# Mutating a nanobody against a DUF4440 domain-containing protein

The surface this nanobody covers takes in a helix carrying acidic and basic side chains, a neighbouring proline-containing loop, and strands rich in aromatic and other hydrophobic residues, with further loops at the rim. It belongs to a DUF4440 domain-containing protein from Cyanobacteriota.

Target sequence: MNSVMIETIRNFSKRWNEMSATKNLSGMVALYATDTLWLPPNDARSIGTIAVRETYERLFQAQNISLVHTTDNIMVSKLGDMATEIGAYELSMDTPQGEFKDKGKYFFLLIKVDGEWKIAADMFNSDKPVLEQRS

Starting nanobody: QVQLQESGGGLVQPGGSLRLSCAASGDISEFSRTGWYRQSPGKQRELVATISSFGRANHVYSVKGRFTISRENAKNAWYLQMNSLKPEDTGVYYCHASIFWYVLSWGQGTQVTVSS

Modelled complex:
Amino acid sequence: MNSVMIETIRNFSKRWNEMSATKNLSGMVALYATDTLWLPPNDARSIGTIAVRETYERLFQAQNISLVHTTDNIMVSKLGDMATEIGAYELSMDTPQGEFKDKGKYFFLLIKVDGEWKIAADMFNSDKPVLEQRS
Amino acid sequence: QVQLQESGGGLVQPGGSLRLSCAASGDISEFSRTGWYRQSPGKQRELVATISSFGRANHVYSVKGRFTISRENAKNAWYLQMNSLKPEDTGVYYCHASIFWYVLSWGQGTQVTVSS
Repeated sequence: MNSVMIETIRNFSKRWNEMSATKNLSGMVALYATDTLWLPPNDARSIGTIAVRETYERLFQAQNISLVHTTDNIMVSKLGDMATEIGAYELSMDTPQGEFKDKGKYFFLLIKVDGEWKIAADMFNSDKPVLEQRS
Repeated sequence: QVQLQESGGGLVQPGGSLRLSCAASGDISEFSRTGWYRQSPGKQRELVATISSFGRANHVYSVKGRFTISRENAKNAWYLQMNSLKPEDTGVYYCHASIFWYVLSWGQGTQVTVSS
């Protein structure tokens, strides 16, 4: 196991949390590869950063928004050119009906682009039950 | 809560067209995504298409090029134009509305039947 490379991915995750905490939209979007796969729940997949930007623009405008990642597991390829990160997210914000909270998990596929780590795929979903369809 | 109602379903021949409408009882500006699911007999409900409050549409592969989703925030409505309909498109179509990654509201469903 390459512990130096794993620590590099942990530092990437800290930077992701910094962009979230400071609501830095351009800095957040810059962490994603230009052809990233955006894989949210309850939606078709998207390619590219337009969906990423739309999502974080909306989130960063929410009252008292907090979105934090906690890293659980990192794996690095033998060549050190790809990595995976699995973790938990916590989301909270204020709404007119009170505080909204959510917890879930995320998966990052990370690739090295010109010496910099970028998110090549981002898949996530809530730990809460999906609303049942009426039939 | 905002209530959703579908209209525009019906019986149509293969190759035909239908336009589904979803009307919301209130302001849809808070919904980051709105869209359509469908449920064929004996199958689970599946995604068809979504559209963001900014107008970015997303369609599943099986309907790309044949179906077009659109959204009118000012009218609290969104639509599904369905062209080149096939028997496998038969099912109950449900509109839905989401905030972030939560589906908050579903419609009652409208039947679409594609049969000769």

All structures and outcomes here are computed, and none is measured in an assay. Residues are numbered sequentially along each chain, without an antibody numbering scheme. Each trial makes one mutation in the binder and is compared with the best design so far, initially the starting nanobody.

## Isoleucine in place of Phe100

Does isoleucine in place of Phe100, in CDR3, make the binder less effective? No, it is predicted to bind about equally well, and phenylalanine stays.

The ring lies against the target's Arg58, Leu59 and Met93, whereas isoleucine reaches only Leu59. Other contacts shift too, and the gains may offset the losses: the binder's N-terminus meets the target's Gln97, and its Glu30 forms a salt bridge with the target's Arg58.

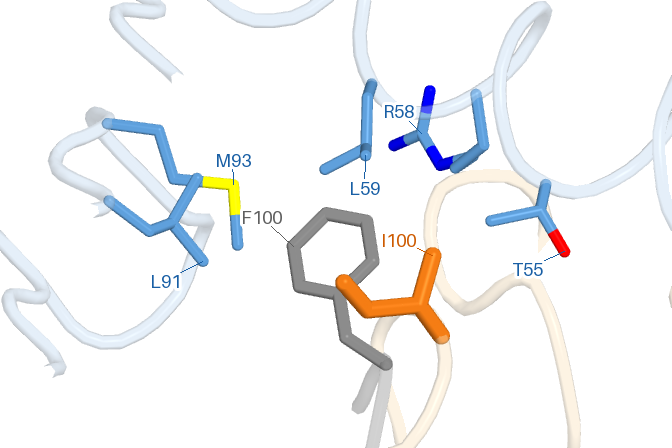
Isoleucine (orange) in place of the binder's Phe100 (gray), with the target's Thr55, Arg58, Leu59, Leu91 and Met93 in blue. In every panel, a dashed line is a polar contact in that particular model; a bond that most other predictions lack is treated as absent in the text.

## Tryptophan in place of Arg56

Would you expect tryptophan in place of Arg56, in CDR2, to destabilise the complex? Yes, it is predicted to be less stable.

Arginine forms a salt bridge with the target's Glu54, hydrogen-bonds to its Ser46 and rests against its Ala51. With tryptophan the binder cannot be placed reliably, so the new contacts are unknown. A rigid, uncharged ring probably cannot replace that long, charged side chain.

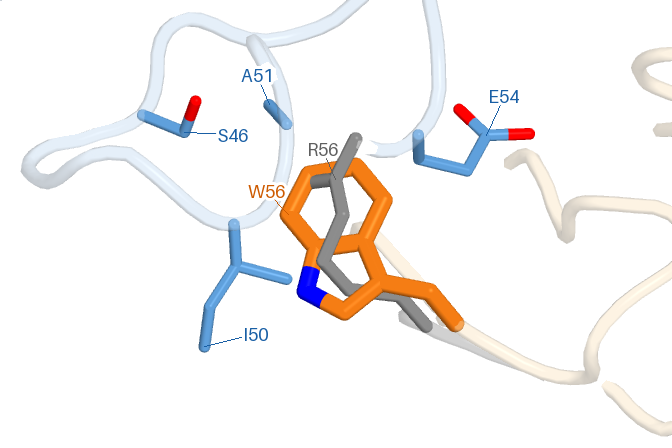
Tryptophan in place of Arg56, with the target's Ser46, Ile50, Ala51 and Glu54.

## Alanine in place of Ser29

Suppose CDR1 carried alanine in place of Ser29. Would that be an upgrade? No, predicted binding is about the same, and serine stays.

Both residues hydrogen-bond to the target's Arg58 through their backbone, so the serine hydroxyl appears dispensable.

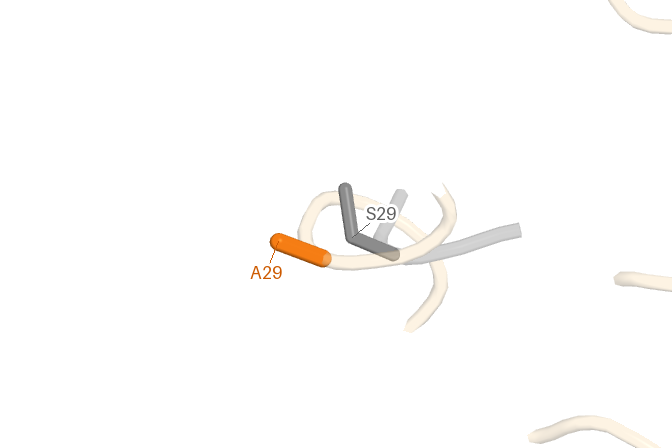
Alanine in place of Ser29, with no target residue near enough to be drawn.

## Lysine in place of Phe54

Could lysine in place of Phe54, in CDR2, boost binding? No, it is expected to stay level, and the mutation is not kept.

Phenylalanine leans on the target's Glu54, while lysine forms a salt bridge with the target's Glu57. Elsewhere, the binder's Glu30 gains a hydrogen bond to the target's Gln97, and its Tyr102 lets go of the target's Asp102. These exchanges seem to cancel out.

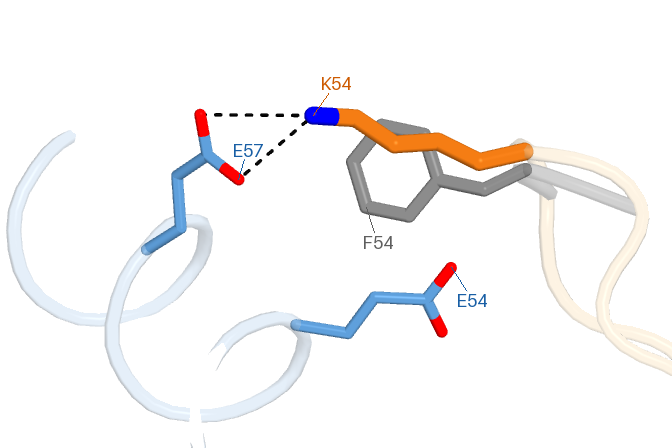
Lysine in place of Phe54, with the target's Glu54 and Glu57.

## Phenylalanine in place of Val103

Does phenylalanine in place of Val103, in CDR3, make the binder less effective? Yes, it is predicted to bind less well.

Either side chain touches the target's Asn42, but with phenylalanine the backbone of the binder's Trp101 loses its hydrogen bond to that residue. The extra bulk may displace CDR3, at a cost that a new contact between the binder's Ile99 and the target's Thr95 does not cover.

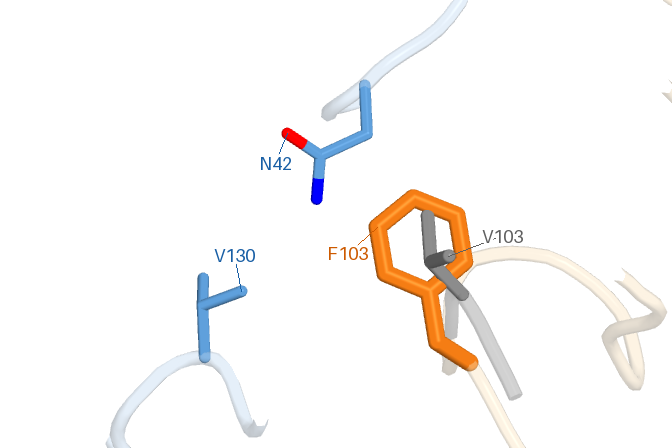
Phenylalanine in place of Val103, with the target's Asn42 and Val130.

## Asparagine in place of Ser52

Would you expect asparagine in place of Ser52, in CDR2, to destabilise the complex? No, its computed stability is much the same, and serine stays.

Both small polar residues hydrogen-bond to the target's Glu54, which probably makes them interchangeable. The binder's Arg33 gains a hydrogen bond to the backbone of the target's Asn42, without evident benefit.

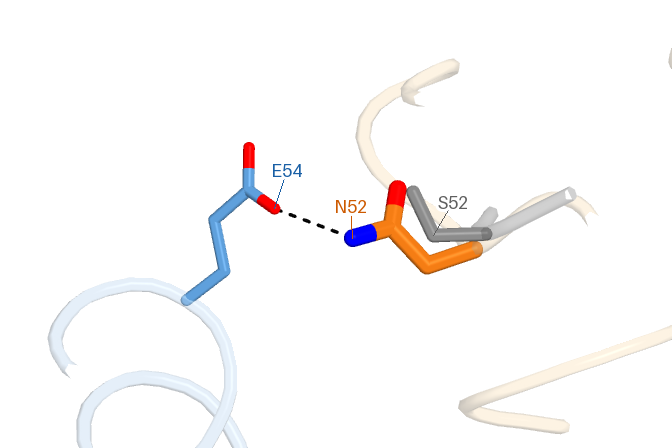
Asparagine in place of Ser52, with the target's Glu54.

## Leucine in place of Trp101

Suppose CDR3 carried leucine in place of Trp101. Would that be an upgrade? No, it is a predicted downgrade.

Tryptophan sits against the target's Pro41 and Phe124, hydrogen-bonds to its Tyr89 and, through the backbone, to its Asn42. Leucine leaves the binding arrangement uncertain. It offers neither a flat ring nor a polar group, and this site may need one or both.

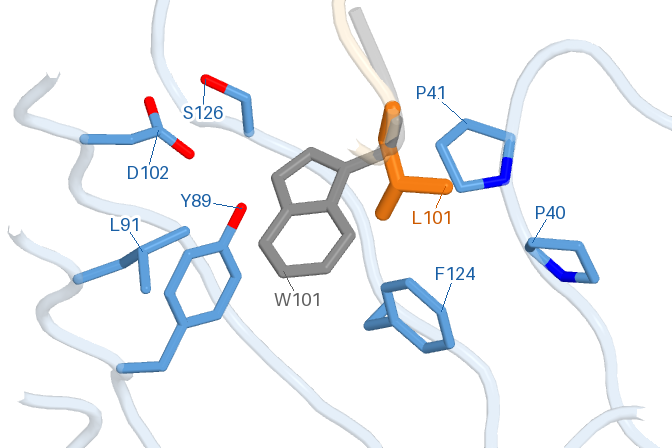
Leucine in place of Trp101, with the target's Pro40, Pro41, Tyr89, Leu91, Asp102, Phe124 and Ser126.

## Tyrosine in place of Phe54

Could tyrosine in place of Phe54 boost binding? Yes, it is predicted to, and this becomes the best design so far. Tyr54 is carried forward.

Tyrosine lies against the target's Glu54 just as phenylalanine does, so the contacts do not explain the gain. A ring with a polar tip may suit this charged helix better than a plain ring or a flexible lysine.

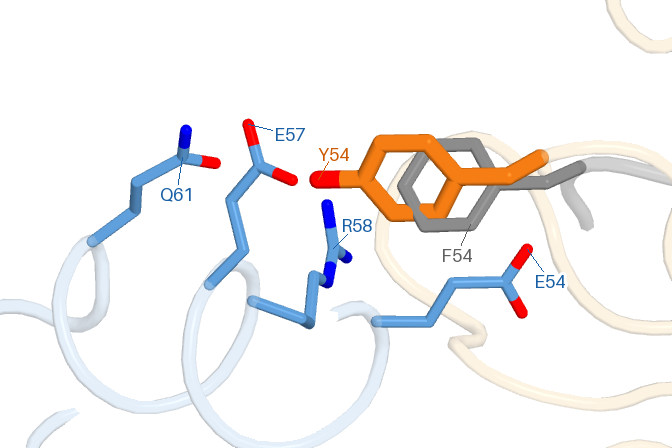
Tyrosine in place of Phe54, with the target's Glu54, Glu57, Arg58 and Gln61.

## Threonine in place of Glu30

Does threonine in place of Glu30, in CDR1, make the binder less effective? Yes, the modelled binding is weaker.

Both residues touch the target's Pro96 and make a backbone hydrogen bond to its Arg58, so no lost contact accounts for this. Glutamate's negative charge may help near that arginine.

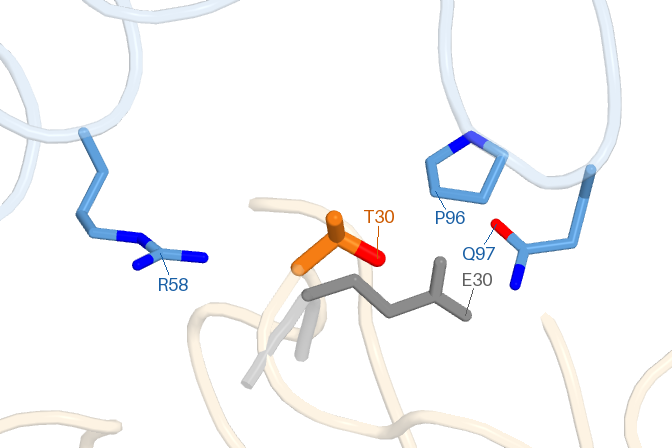
Threonine in place of Glu30, with the target's Arg58, Pro96 and Gln97.

## Glutamine in place of Arg33

Would you expect glutamine in place of Arg33, in CDR1, to destabilise the complex? Yes, the prediction is a less stable complex.

Arginine lies along the target's Asp43 and forms a salt bridge with it. Glutamine manages only a neutral hydrogen bond, which suggests that this aspartate needs a positive partner.

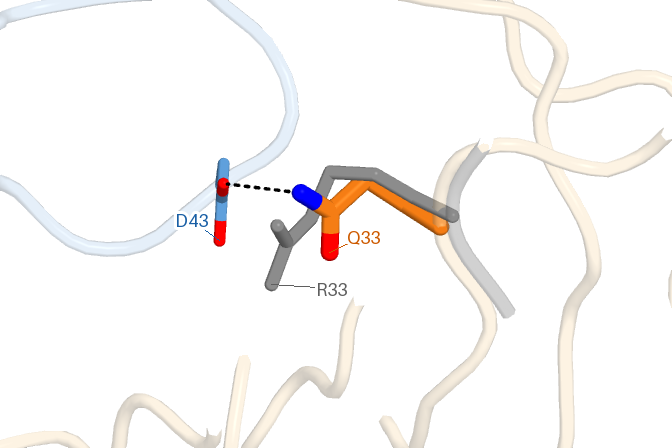
Glutamine in place of Arg33, with the target's Asp43.

## Methionine in place of Trp101

Suppose the binder carried methionine in place of Trp101. Would that be an upgrade? No, it is expected to be a downgrade.

Methionine keeps contact with the target's Pro41 but loses Phe124 and the backbone hydrogen bond to Asn42. The binder's Asn58 also loses its hydrogen bonds to the target's Ala44 and Ser46. As with leucine, a hydrophobic side chain without a ring seems insufficient.

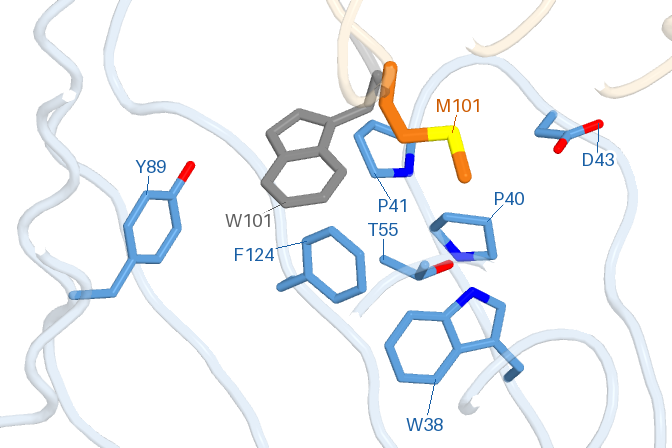
Methionine in place of Trp101, with the target's Trp38, Pro40, Pro41, Asp43, Thr55, Tyr89 and Phe124.

## Histidine in place of Tyr102

Could histidine in place of Tyr102, in CDR3, boost binding? No, predicted binding holds level, and tyrosine stays.

Histidine preserves the contact with the target's Phe100 and the hydrogen bond to its Asp102, but no longer reaches its Tyr89 or Leu91. A smaller polar ring apparently does enough.

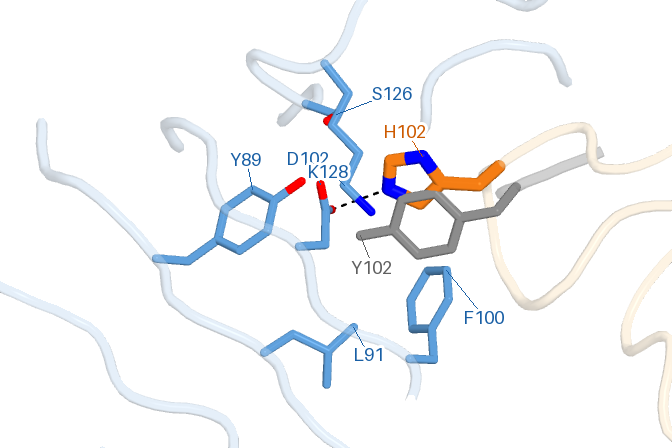
Histidine in place of Tyr102, with the target's Tyr89, Leu91, Phe100, Asp102, Ser126 and Lys128.

## Phenylalanine in place of Leu104

Does phenylalanine in place of Leu104, in CDR3, make the binder less effective? Yes, weaker binding is predicted.

Leucine has no consistent contact with the target, while phenylalanine reaches the target's Gln97. However, the binder's Tyr102 gives up the target's Leu91 and Asp102, which its Trp101 takes over. The larger side chain may push CDR3 into a poorer arrangement.

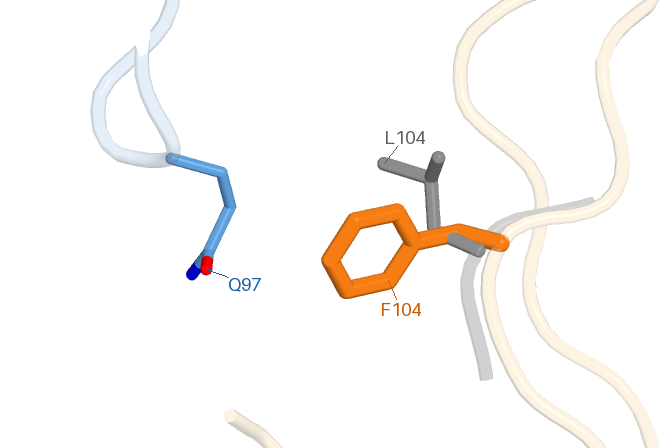
Phenylalanine in place of Leu104, with the target's Gln97.

## Methionine in place of Asn58

Would you expect methionine in place of Asn58, in CDR2, to destabilise the complex? Yes, computed stability falls.

Asparagine hydrogen-bonds to the target's Ser46 and the backbone of its Ala44. Methionine makes no lasting contact, and the binder's Leu47 and Thr50 lose the target's Asp43. Despite gains elsewhere, the grip on this loop seems to depend on the amide.

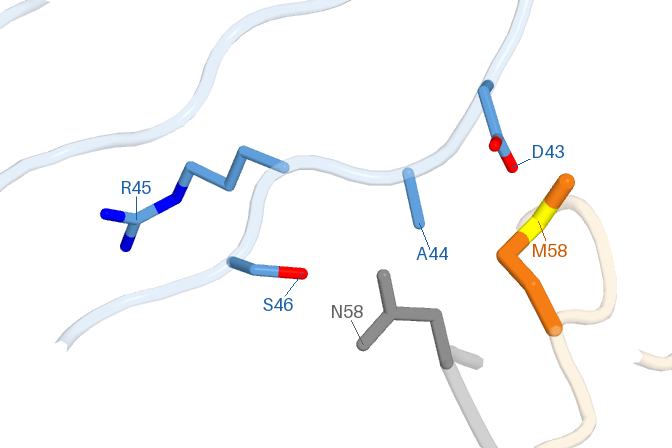
Methionine in place of Asn58, with the target's Asp43, Ala44, Arg45 and Ser46.

## Valine in place of Leu104

Suppose the binder carried valine in place of Leu104. Would that be an upgrade? Yes, a predicted upgrade, and Val104 joins Tyr54 in the best design so far.

Neither residue keeps a contact with the target, so the effect looks indirect. The binder's Trp101 now settles against the target's Tyr89 and Leu91, and its Trp106 against the target's Gln133. In contrast to phenylalanine, a compact side chain may let CDR3 seat better.

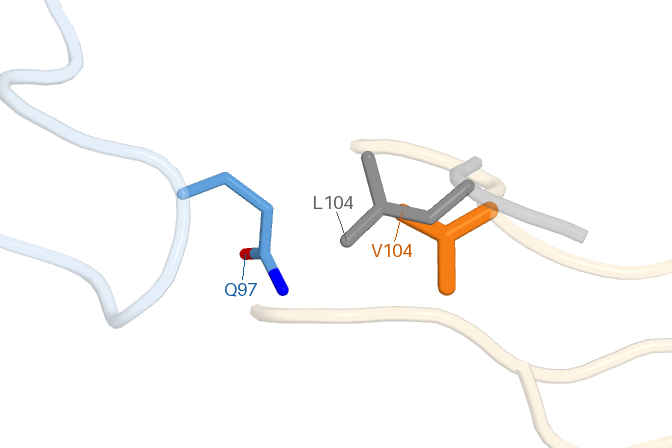
Valine in place of Leu104, with the target's Gln97.

## Leucine in place of Phe100

Could leucine in place of the binder's Phe100 boost binding? No, it is predicted to reduce binding sharply.

Leucine keeps the target's Leu59 and Met93 but loses its Arg58, and the binder's Asn58 loses a hydrogen bond to the backbone of the target's Arg45. Isoleucine also loses Arg58 yet is tolerated, albeit in the starting design, so the contacts leave the size of this drop unexplained.

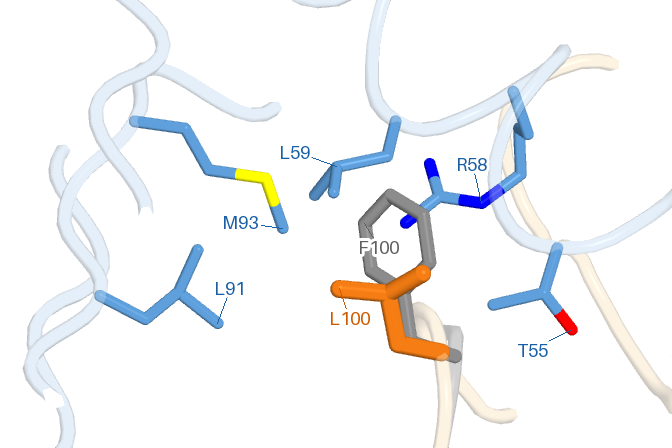
Leucine in place of Phe100, with the target's Thr55, Arg58, Leu59, Leu91 and Met93.

## Tyrosine in place of Trp101

Does tyrosine in place of Trp101 make the binder less effective? No, it is predicted to be far more effective, and the mutation is kept.

Tryptophan touches the target's Pro41, Leu59, Tyr89, Leu91 and Phe124. Tyrosine retains Pro41, Phe124 and the backbone hydrogen bond to Asn42, but trades the rest for Trp38, Pro40, Asp43 and Thr55, hydrogen-bonding to Trp38 and Thr55. The binder's Tyr37 also gains a hydrogen bond to the target's Asn42. Tyrosine supplies the ring that leucine and methionine lack, and its hydroxyl probably finds polar partners that tryptophan misses.

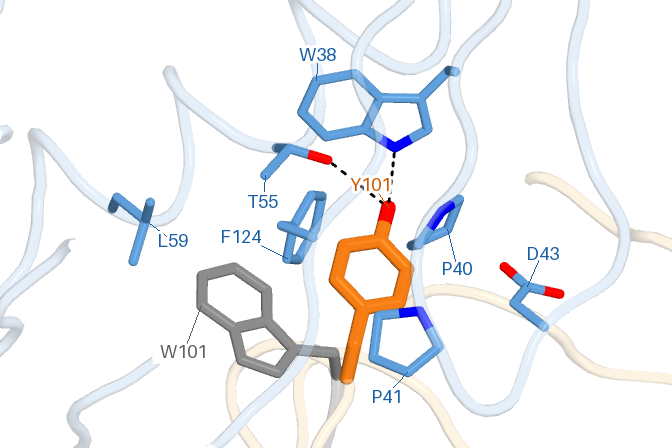
Tyrosine in place of Trp101, with the target's Trp38, Pro40, Pro41, Asp43, Thr55, Leu59 and Phe124.

## The resulting design

The best design overall carries Tyr54, Tyr101 and Val104. Its modelled interface is confident, and it is predicted to bind far better than the starting nanobody.

Final sequence: QVQLQESGGGLVQPGGSLRLSCAASGDISEFSRTGWYRQSPGKQRELVATISSYGRANHVYSVKGRFTISRENAKNAWYLQMNSLKPEDTGVYYCHASIFYYVVSWGQGTQVTVSS

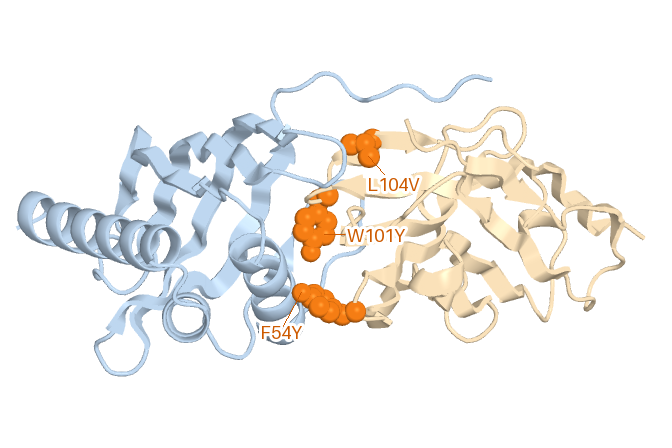
The whole final complex, with the target in pale blue, the binder in pale orange and the mutated side chains as orange spheres.

## What this target wants from a binder

The predictions favor an aromatic core in CDR3. Tyrosine suits binder position 101 best, with its ring against the target's Pro41 and Phe124 and hydrogen bonds to its Trp38 and Thr55. The binder's Phe100 ends up among the target's Thr55, Leu59, Tyr89, Leu91 and Phe124, and position 102 accepts a polar ring.

Around that core, they favor charged and polar partners: the binder's Arg33 for the target's Asp43, Arg56 for its Glu54, and Asn58 for its Ala44 and Ser46. Tyrosine at binder position 54 and glutamate at 30 are preferred for less clear reasons, while 29 and 52 tolerate the conservative mutations tried.

They argue against leucine at binder position 100, leucine or methionine at 101, and removing the charge or amide at 30, 33, 56 or 58. At 103 and 104 they favor compact valine over bulky phenylalanine, even where the ring adds a contact.